Edits to an antibody Fv against a bacterial four helix bundle protein

Target, a bacterial four helix bundle protein: MDKRTFSFESLDAYRVARRLVCEVYELQKRFPVEERYALCDQIRRAVISVTSNIAEGSGRKSYKEKIHFIEISFGSLTETFSQLINAQDLGYLSENDVENIRPLFNHVAALLSNLKKRYERESSKP

Starting Fv, numbered sequentially along each chain: VH: EVQLVESGGGLVQPGGSLRLSCAASGFKNKVARYHWVRQAPGKGLEWVAAIMTARDLTYYADSVKGRFTISADTSKNTAYLQMNSLRAEDTAVYYCSRIESGPGLDVWGQGTLVTVSS VL: DIQMTQSPSSLSASVGDRVTITCRASQDIDDYLAWYQQKPGKAPKLLIYSATSLQSGVPSRFSGSRSGTDFTLTISSLQPEDFATYYCQQNDSRPSTFGQGTKVEIK

This is the structural model for those sequences.
């Protein structure tokens, strides 16, 4: 085992969240040029924060801090989805565009919840 | 199924006025992005005007600015192009497009012919 | 205004040929370029948006690419139904502008 990897690279929440980042980046390409430095910027920052906060939490020593960063990641996930709804309301995305990506958001949400529960269990070990 | 139907084209004298309508059906979203694109006989496509109803933004080609007005009535799912001070060079088939998704013009009507001739 | 220069203005090709059409923008337009197909007497049909993204329902033989301000529409294996005029359109700036069109004829 010569390859050095960070622990977060093997987390299921991180792996699937990386796929979510790619899909949101493709979806925001559908936004009009008027949003290039507005909604496009905001949604890219929000979805990147999903993966960033998983990684940040993995590097913290205390489980309380680990859990906190998973909660921030979850907040970034919901912020990203809210911005997709805003894009739909503004007429940039169809209802189908948003509904097609919803299962991936739900999957990431479930994985974040499971990771939080894992950290909670580990924090209570004698 | 989404559809757009243009109407209101016809023969008009130079200096006259005409109002085009673009009736939309099958779209679920209340807000809309409408574009008018015209094509003179035997010529290419020319972008004319656009409206983004969610942002209250309108845009015009320089060739029509001050003479044409784009508007939309969201309650009727209809866009309009009011054309004033018409000139012979405005003779074209006028297409309406309403964007369902993306930055490209994805849904088009069949076009309505405007002929400006004395 | 941004000028869009298409080339060639027309071409003839055989069924199965690889066809490329180019469009050059007079300034940087990022990826805000679309490709349309238009058959005689019909409205244009969107093929490619954002320079490289294939519109839903468009055959995979169509593709778009970008190099700086040069954009390319490629038909990997020309079919009889691809007989049409093709237009590029920039949507980076208002007023939006189209290229002058490329007529594709089948030999």
């Amino acid at each position: 085992m010569d390859k050095r990897t960070f622990s977060f690279e093997s987390l299921d929440a991180y792996r699937v969240a990386r796929r979510l980042v790619c899909e949101v980046y493709e979806l925001q390409k559908r936004f009009p040029v008027e949003e290039r430095y507005a909604l496009c910027d905001q949604i890219r920052r929000a979805v990147i924060s999903v993966t960033s906060n998983i990684a940040e939490g993995s590097g913290r020593k205390s489980y309380k801090e680990k859990i906190h960063f998973i909660e921030i990641s979850f907040g970034s996930l919901t912020e990203t989805f809210s911005q997709l709804i805003n894009a739909q309301d503004l007429g940039y995305l169809s209802e189908n565009d948003v509904e097609n990506i919803r299962p991936l958001f739900n999957h990431v949400a479930a994985l974040l919840s499971n990771l939080k529960k894992r950290y909670e269990r580990e924090s209570s070990k004698p | 199924e989404v559809q757009l139907v243009e109407s209101g084209g016809g023969l008009v004298q130079p200096g006259g006025s005409l109002r085009l309508s673009c009736a939309a059906s099958g779209f679920k979203n209340k807000v809309a992005r409408y574009h008018w694109v015209r094509q003179a006989p035997g010529k290419g496509l020319e972008w004319v005007a656009a409206i983004m109803t969610a942002r209250d933004l309108t845009y015009y080609a320089d060739s029509v600015k001050g003479r044409f007005t784009i508007s939309a009535d969201t309650s009727k799912n209809t866009a309009y192009l009011q054309m004033n001070s018409l000139r012979a060079e405005d003779t074209a088939v006028y297409y309406c497009s309403r964007i369902e998704s993306g930055p490209g013009l994805d849904v088009w009507g069949q076009g309505t012919l405007v002929t400006v001739s004395s | 205004d941004i000028q869009m220069t298409q080339s060639p203005s027309s071409l003839s090709a055989s069924v199965g040929d690889r066809v490329t059409i180019t469009c050059r923008a007079s300034q940087d337009i990022d990826d805000y370029l679309a490709w349309y197909q238009q058959k005689p007497g019909k409205a244009p049909k969107l093929l490619i948006y954002s320079a490289t993204s294939l519109q839903s329902g468009v055959p995979s033989r169509f593709s778009g690419s970008r190099s700086g301000t040069d954009f390319t529409l490629t038909i990997s294996s020309l079919q009889p139904e691809d007989f049409a005029t093709y237009y590029c359109q920039q949507n980076d700036s208002r007023p939006s502008t189209f290229g002058q069109g490329t007529k594709v004829e089948i030999k």

All structures and binding outcomes described here are computed predictions rather than measurements.

The first design changes heavy Y to K at position 59, where tyrosine hydrogen-bonds to target E34. Per the model, this probably impairs recognition, so the starting Fv remains the parent sequence. Lysine finds no stable contact, suggesting that opposite charge cannot replace a well-placed hydroxyl.

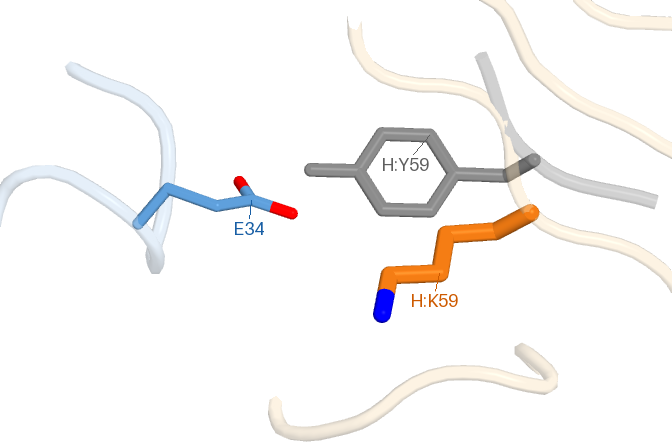
Heavy Y to K at position 59 beside target E34, with the old side chain gray, the new orange and target residues blue. Throughout, dashed lines are the polar contacts of just the one model drawn; some don't hold up in repeat predictions, and the text doesn't count them.

Light R to L at position 94 removes a salt bridge to target E34. The variant is predicted to bind far less tightly than the parent sequence. No reliable binding geometry emerges, so the bridge may be an anchor.

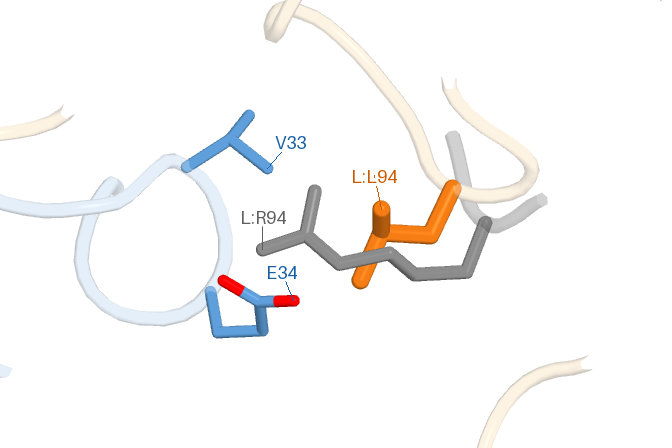
Light R to L at position 94, with target V33 and E34.

Light D to T at position 92 removes a salt bridge to target R36. This form is predicted to perform on a par with the parent sequence, which is retained. Threonine only grazes target V33, so the bridge appears dispensable.

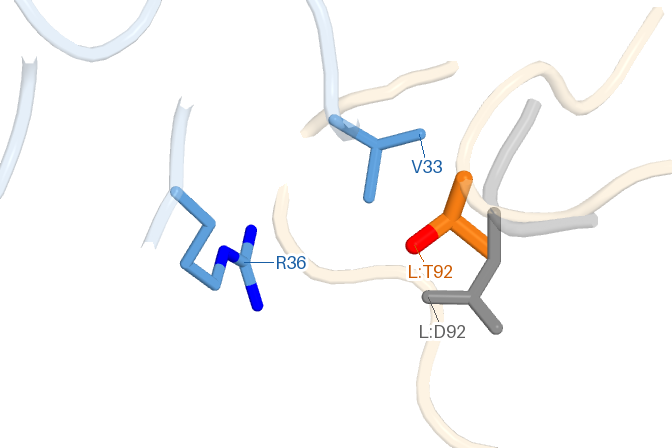
Light D to T at position 92, with target V33 and R36.

Heavy R to L at position 33 replaces a residue that hydrogen-bonds to the target's G91 backbone and rests against its Y92. Predicted binding improves, and this becomes the parent sequence. Leucine lies against both residues, while heavy E100, S101 and G102 gain hydrogen bonds. A smaller, nonpolar side chain may let their loop, CDR-H3, settle closer.

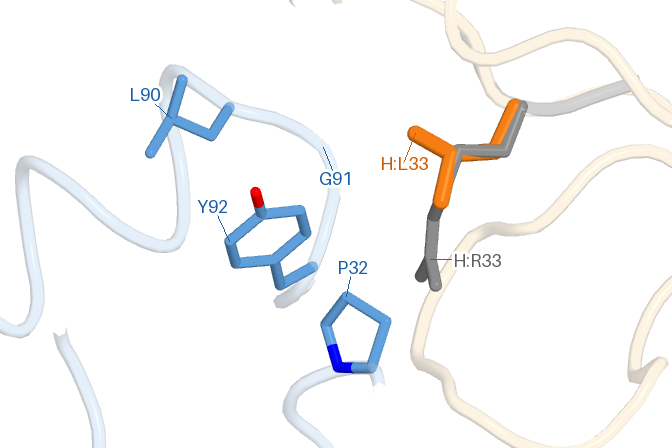
Heavy R to L at position 33, with target G91 and Y92.

Heavy S to T at position 101 alters a hydrogen-bond partner of target R30 and D97. The model suggests lower affinity than before. Both bonds disappear, as does heavy L33 packing, perhaps because the added methyl displaces the loop.

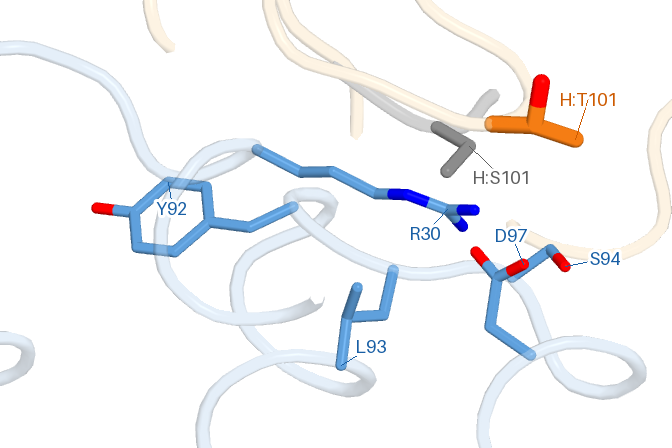
Heavy S to T at position 101, with target R30 and D97.

Heavy G to A at position 102 adds a methyl where the backbone hydrogen-bonds to target R30 and Y92. Per the model, this probably impairs recognition severely. Alanine loses both bonds, suggesting that this close approach needs glycine's small size or flexibility.

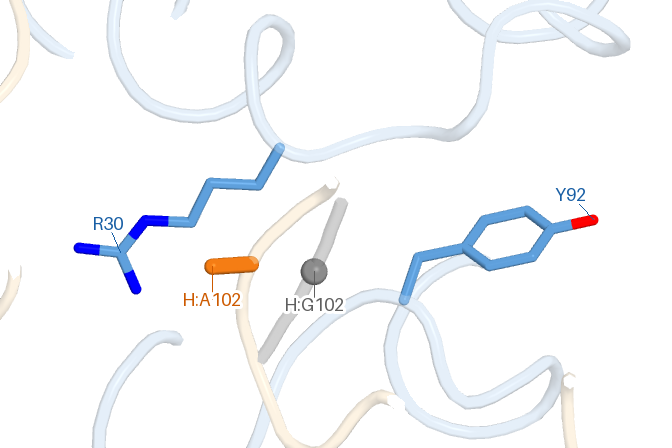
Heavy G to A at position 102, with target R30 and Y92.

The next design pairs heavy P to Q at position 103 with light Y to Q at position 49. Both original residues lie against target R30, and the tyrosine also hydrogen-bonds to it. The modelled complex is less tight than that of the parent sequence. Heavy Q103 bonds to the target backbone at K29 and F31, but light Q49 disengages and heavy E100 and G102 lose backbone bonds, which may outweigh the gains.

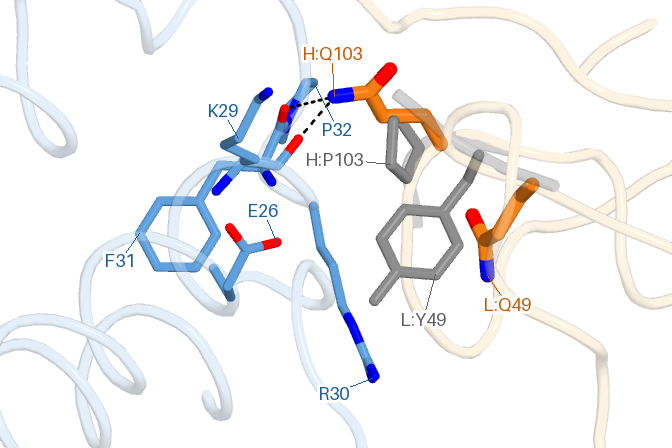
Glutamines introduced at heavy 103 and light 49, with target K29, R30 and F31.

Light T to Y at position 52 accompanies light R to W at position 94. The threonine grazes target K29, and the arginine pairs with target E34. This form is predicted to perform worse than the parent sequence. Light Y52 finds no lasting partner, while tryptophan contacts and hydrogen-bonds to target E34, perhaps an incomplete substitute for charge.

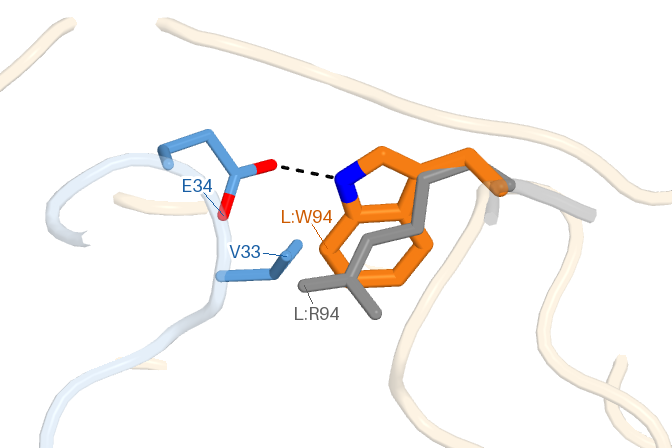
Light R to W at position 94, with target V33 and E34.

Heavy E to Y at position 100 and G to P at position 102 alter a segment whose backbone bonds to target S94, R30 and Y92. Relative to the parent sequence, predicted binding deteriorates sharply. All these bonds vanish. Proline, rigid and lacking an amide hydrogen, is a plausible cause, although the edits are not separated.

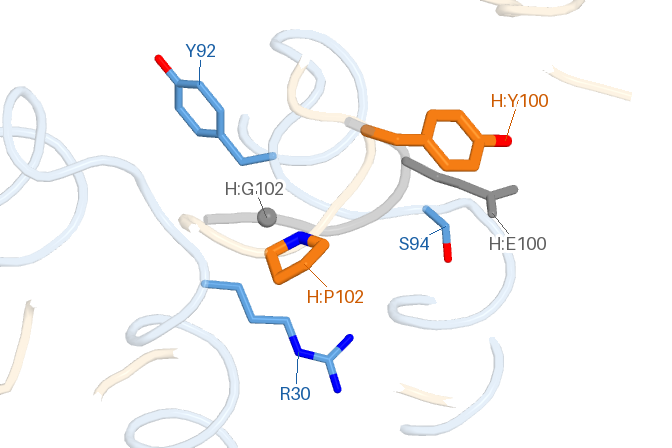
Tyrosine and proline introduced at heavy 100 and 102, with target R30, Y92 and S94.

Heavy N to Q at position 29 comes with light Y to W at position 49. The asparagine bonds to the target Q88 backbone, and the tyrosine to target R30. The model suggests higher affinity than before, and both edits are carried forward. Glutamine keeps its bond, while tryptophan trades a hydrogen bond for packing across target K29 and R30. Its broad ring may suit their aliphatic stems, though either edit could supply the gain.

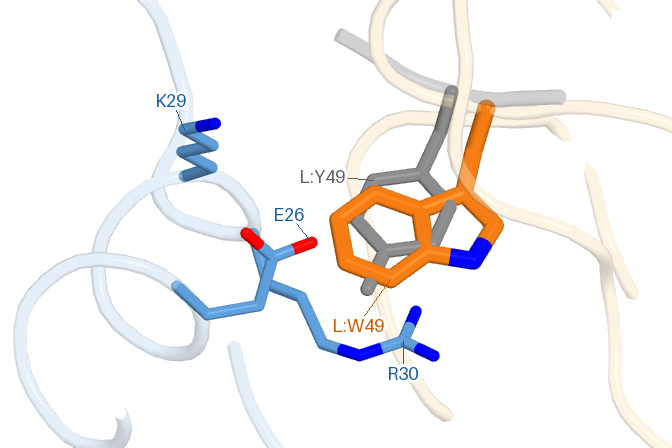
Light Y to W at position 49, with target E26, K29 and R30.

Heavy Q to T at position 29 and S to H at position 101 replace the partners of target Q88 and of target R30 and D97, respectively. Per the model, recognition probably suffers greatly. Histidine preserves serine's bonds, but threonine scarcely reaches Q88, and backbone pairing with target Y92 and S94 is lost, possibly through histidine's bulk.

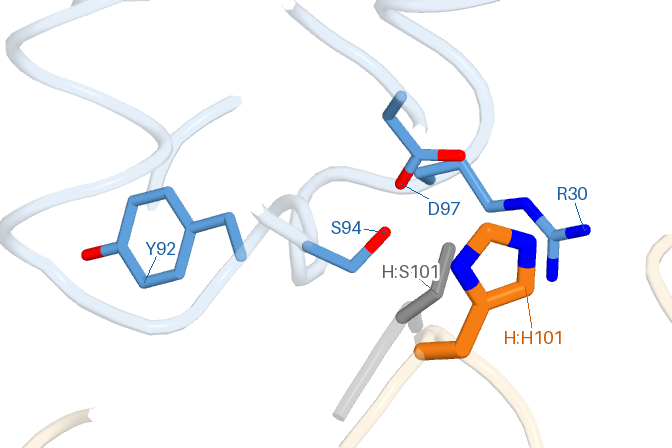
Heavy S to H at position 101, with target R30, Y92, S94 and D97.

Heavy G to E at position 102 and P to V at position 103 replace the glycine bonded to target R30 and Y92 and the proline against R30. The variant is expected to bind far less tightly than the parent sequence. It cannot be placed reliably, consistent with a need for glycine, though valine may contribute.

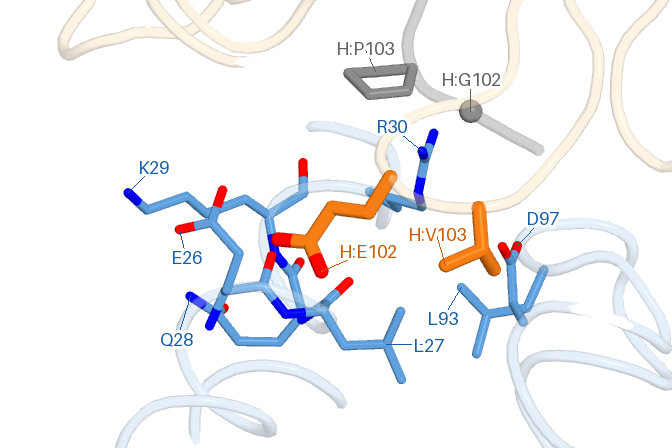
Glutamate and valine introduced at heavy 102 and 103, overlaid on the parent pose near target K29 and R30.

Heavy S to R at position 101 is combined with light Y to L at position 32. The serine bonds to target R30 and D97, and the tyrosine covers target V33 and R36. This form performs far worse than the parent sequence in the prediction. Arginine forms a salt bridge with D97 but sits near the positive R30, while leucine only brushes R36. Repulsion, crowding and lost packing may all contribute.

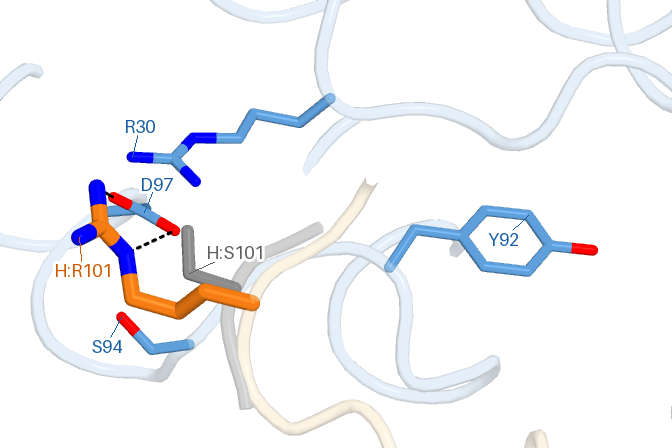
Heavy S to R at position 101, with target R30, S94 and D97.

Light Y to R at position 32 and S to A at position 50 replace that same tyrosine and a serine that skims target K29. Predicted binding improves, and both edits enter the parent sequence. Arginine keeps contact with target V33, alanine packs against K29, and light D31 gains a salt bridge to K29. These gains may offset the like charge now near target R36, but neither edit is tested alone.

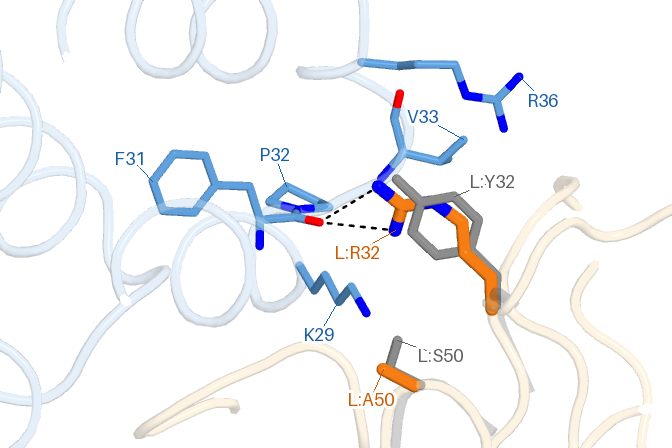
Arginine and alanine introduced at light 32 and 50, with target K29, V33 and R36.

Heavy Y to D at position 59 and E to R at position 100 replace residues that contact and hydrogen-bond to target E34 and S94, respectively. The model suggests much lower affinity than before. Arginine keeps the backbone bond but not the packing, and aspartate puts negative charge beside E34, a likely source of repulsion.

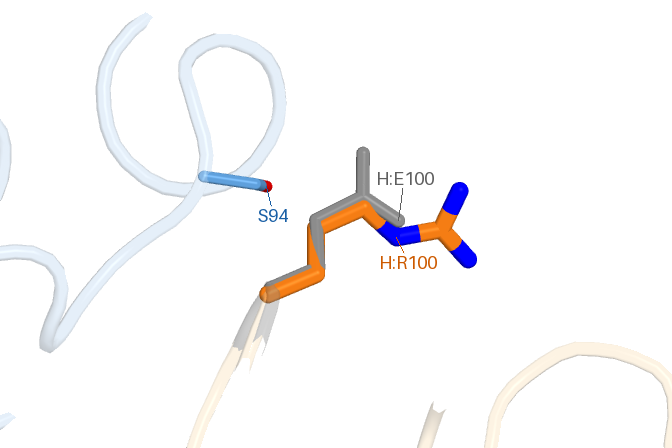
Heavy E to R at position 100, with target S94.

Heavy G to Q at position 102 and P to I at position 103 alter the segment that meets target R30 and Y92. Per the model, this probably impairs recognition severely. Both new side chains lie against R30, but the backbone bonds of heavy 100 and 102 are gone, and packing apparently cannot replace them.

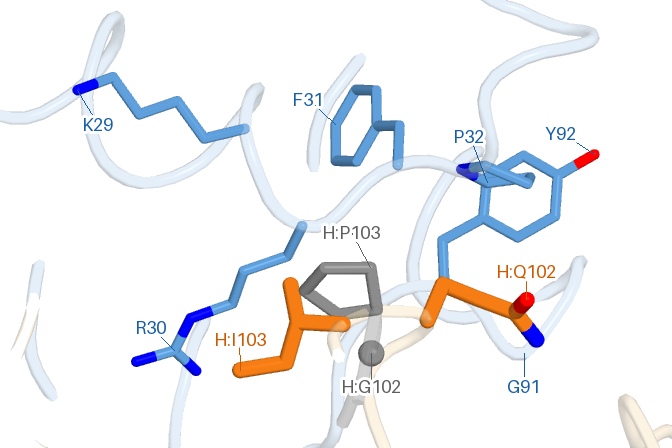
Glutamine and isoleucine introduced at heavy 102 and 103, with target R30 and Y92.

Heavy L to I at position 57 and Y to L at position 59 replace a marginal contact and a hydrogen bond with target E34, respectively. The modelled complex is less tight than that of the parent sequence. Both new residues merely skim E34, so loss of the tyrosine's ring and hydroxyl is the likelier cause.

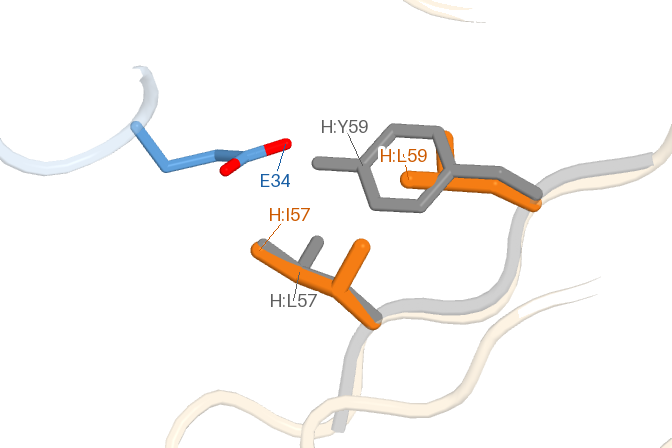
Isoleucine and leucine introduced at heavy 57 and 59, with target E34.

The best design carries heavy Q29 and L33 with light R32, W49 and A50, and is predicted to bind far better than the starting Fv, with a confidently modelled interface.

Final sequence: VH: EVQLVESGGGLVQPGGSLRLSCAASGFKQKVALYHWVRQAPGKGLEWVAAIMTARDLTYYADSVKGRFTISADTSKNTAYLQMNSLRAEDTAVYYCSRIESGPGLDVWGQGTLVTVSS VL: DIQMTQSPSSLSASVGDRVTITCRASQDIDDRLAWYQQKPGKAPKLLIWAATSLQSGVPSRFSGSRSGTDFTLTISSLQPEDFATYYCQQNDSRPSTFGQGTKVEIK

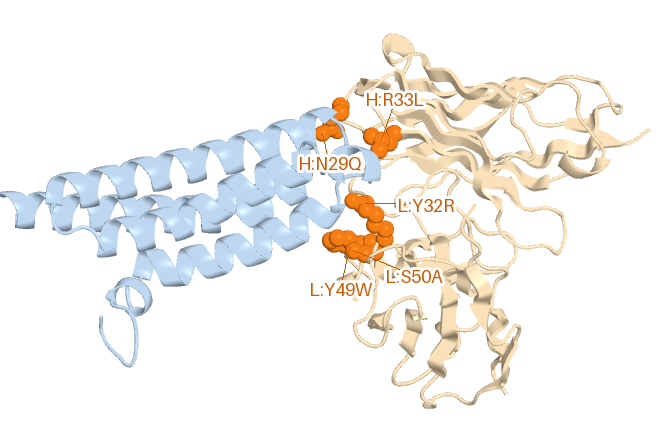
The final complex, with the target pale blue, the binder pale orange and edited side chains as orange spheres.

For this target, the predictions favor a heavy CDR-H3 whose backbone pairs with target Y92 and S94, with a small serine at 101 bonding to target R30 and D97 and glycine at 102. Target E34 is best served by tyrosine at heavy 59 and a positive arginine at light 94, whereas the charge at light 92 appears optional. Nonpolar leucine is favored at heavy 33, against target G91 and Y92. On the evidence of paired edits only, so are a broad aromatic at light 49 and alanine at light 50 near target K29, alongside heavy Q29 and light R32. The predictions disfavor larger residues at heavy 101 or 102, and aliphatic or acidic replacements for the partners of target E34.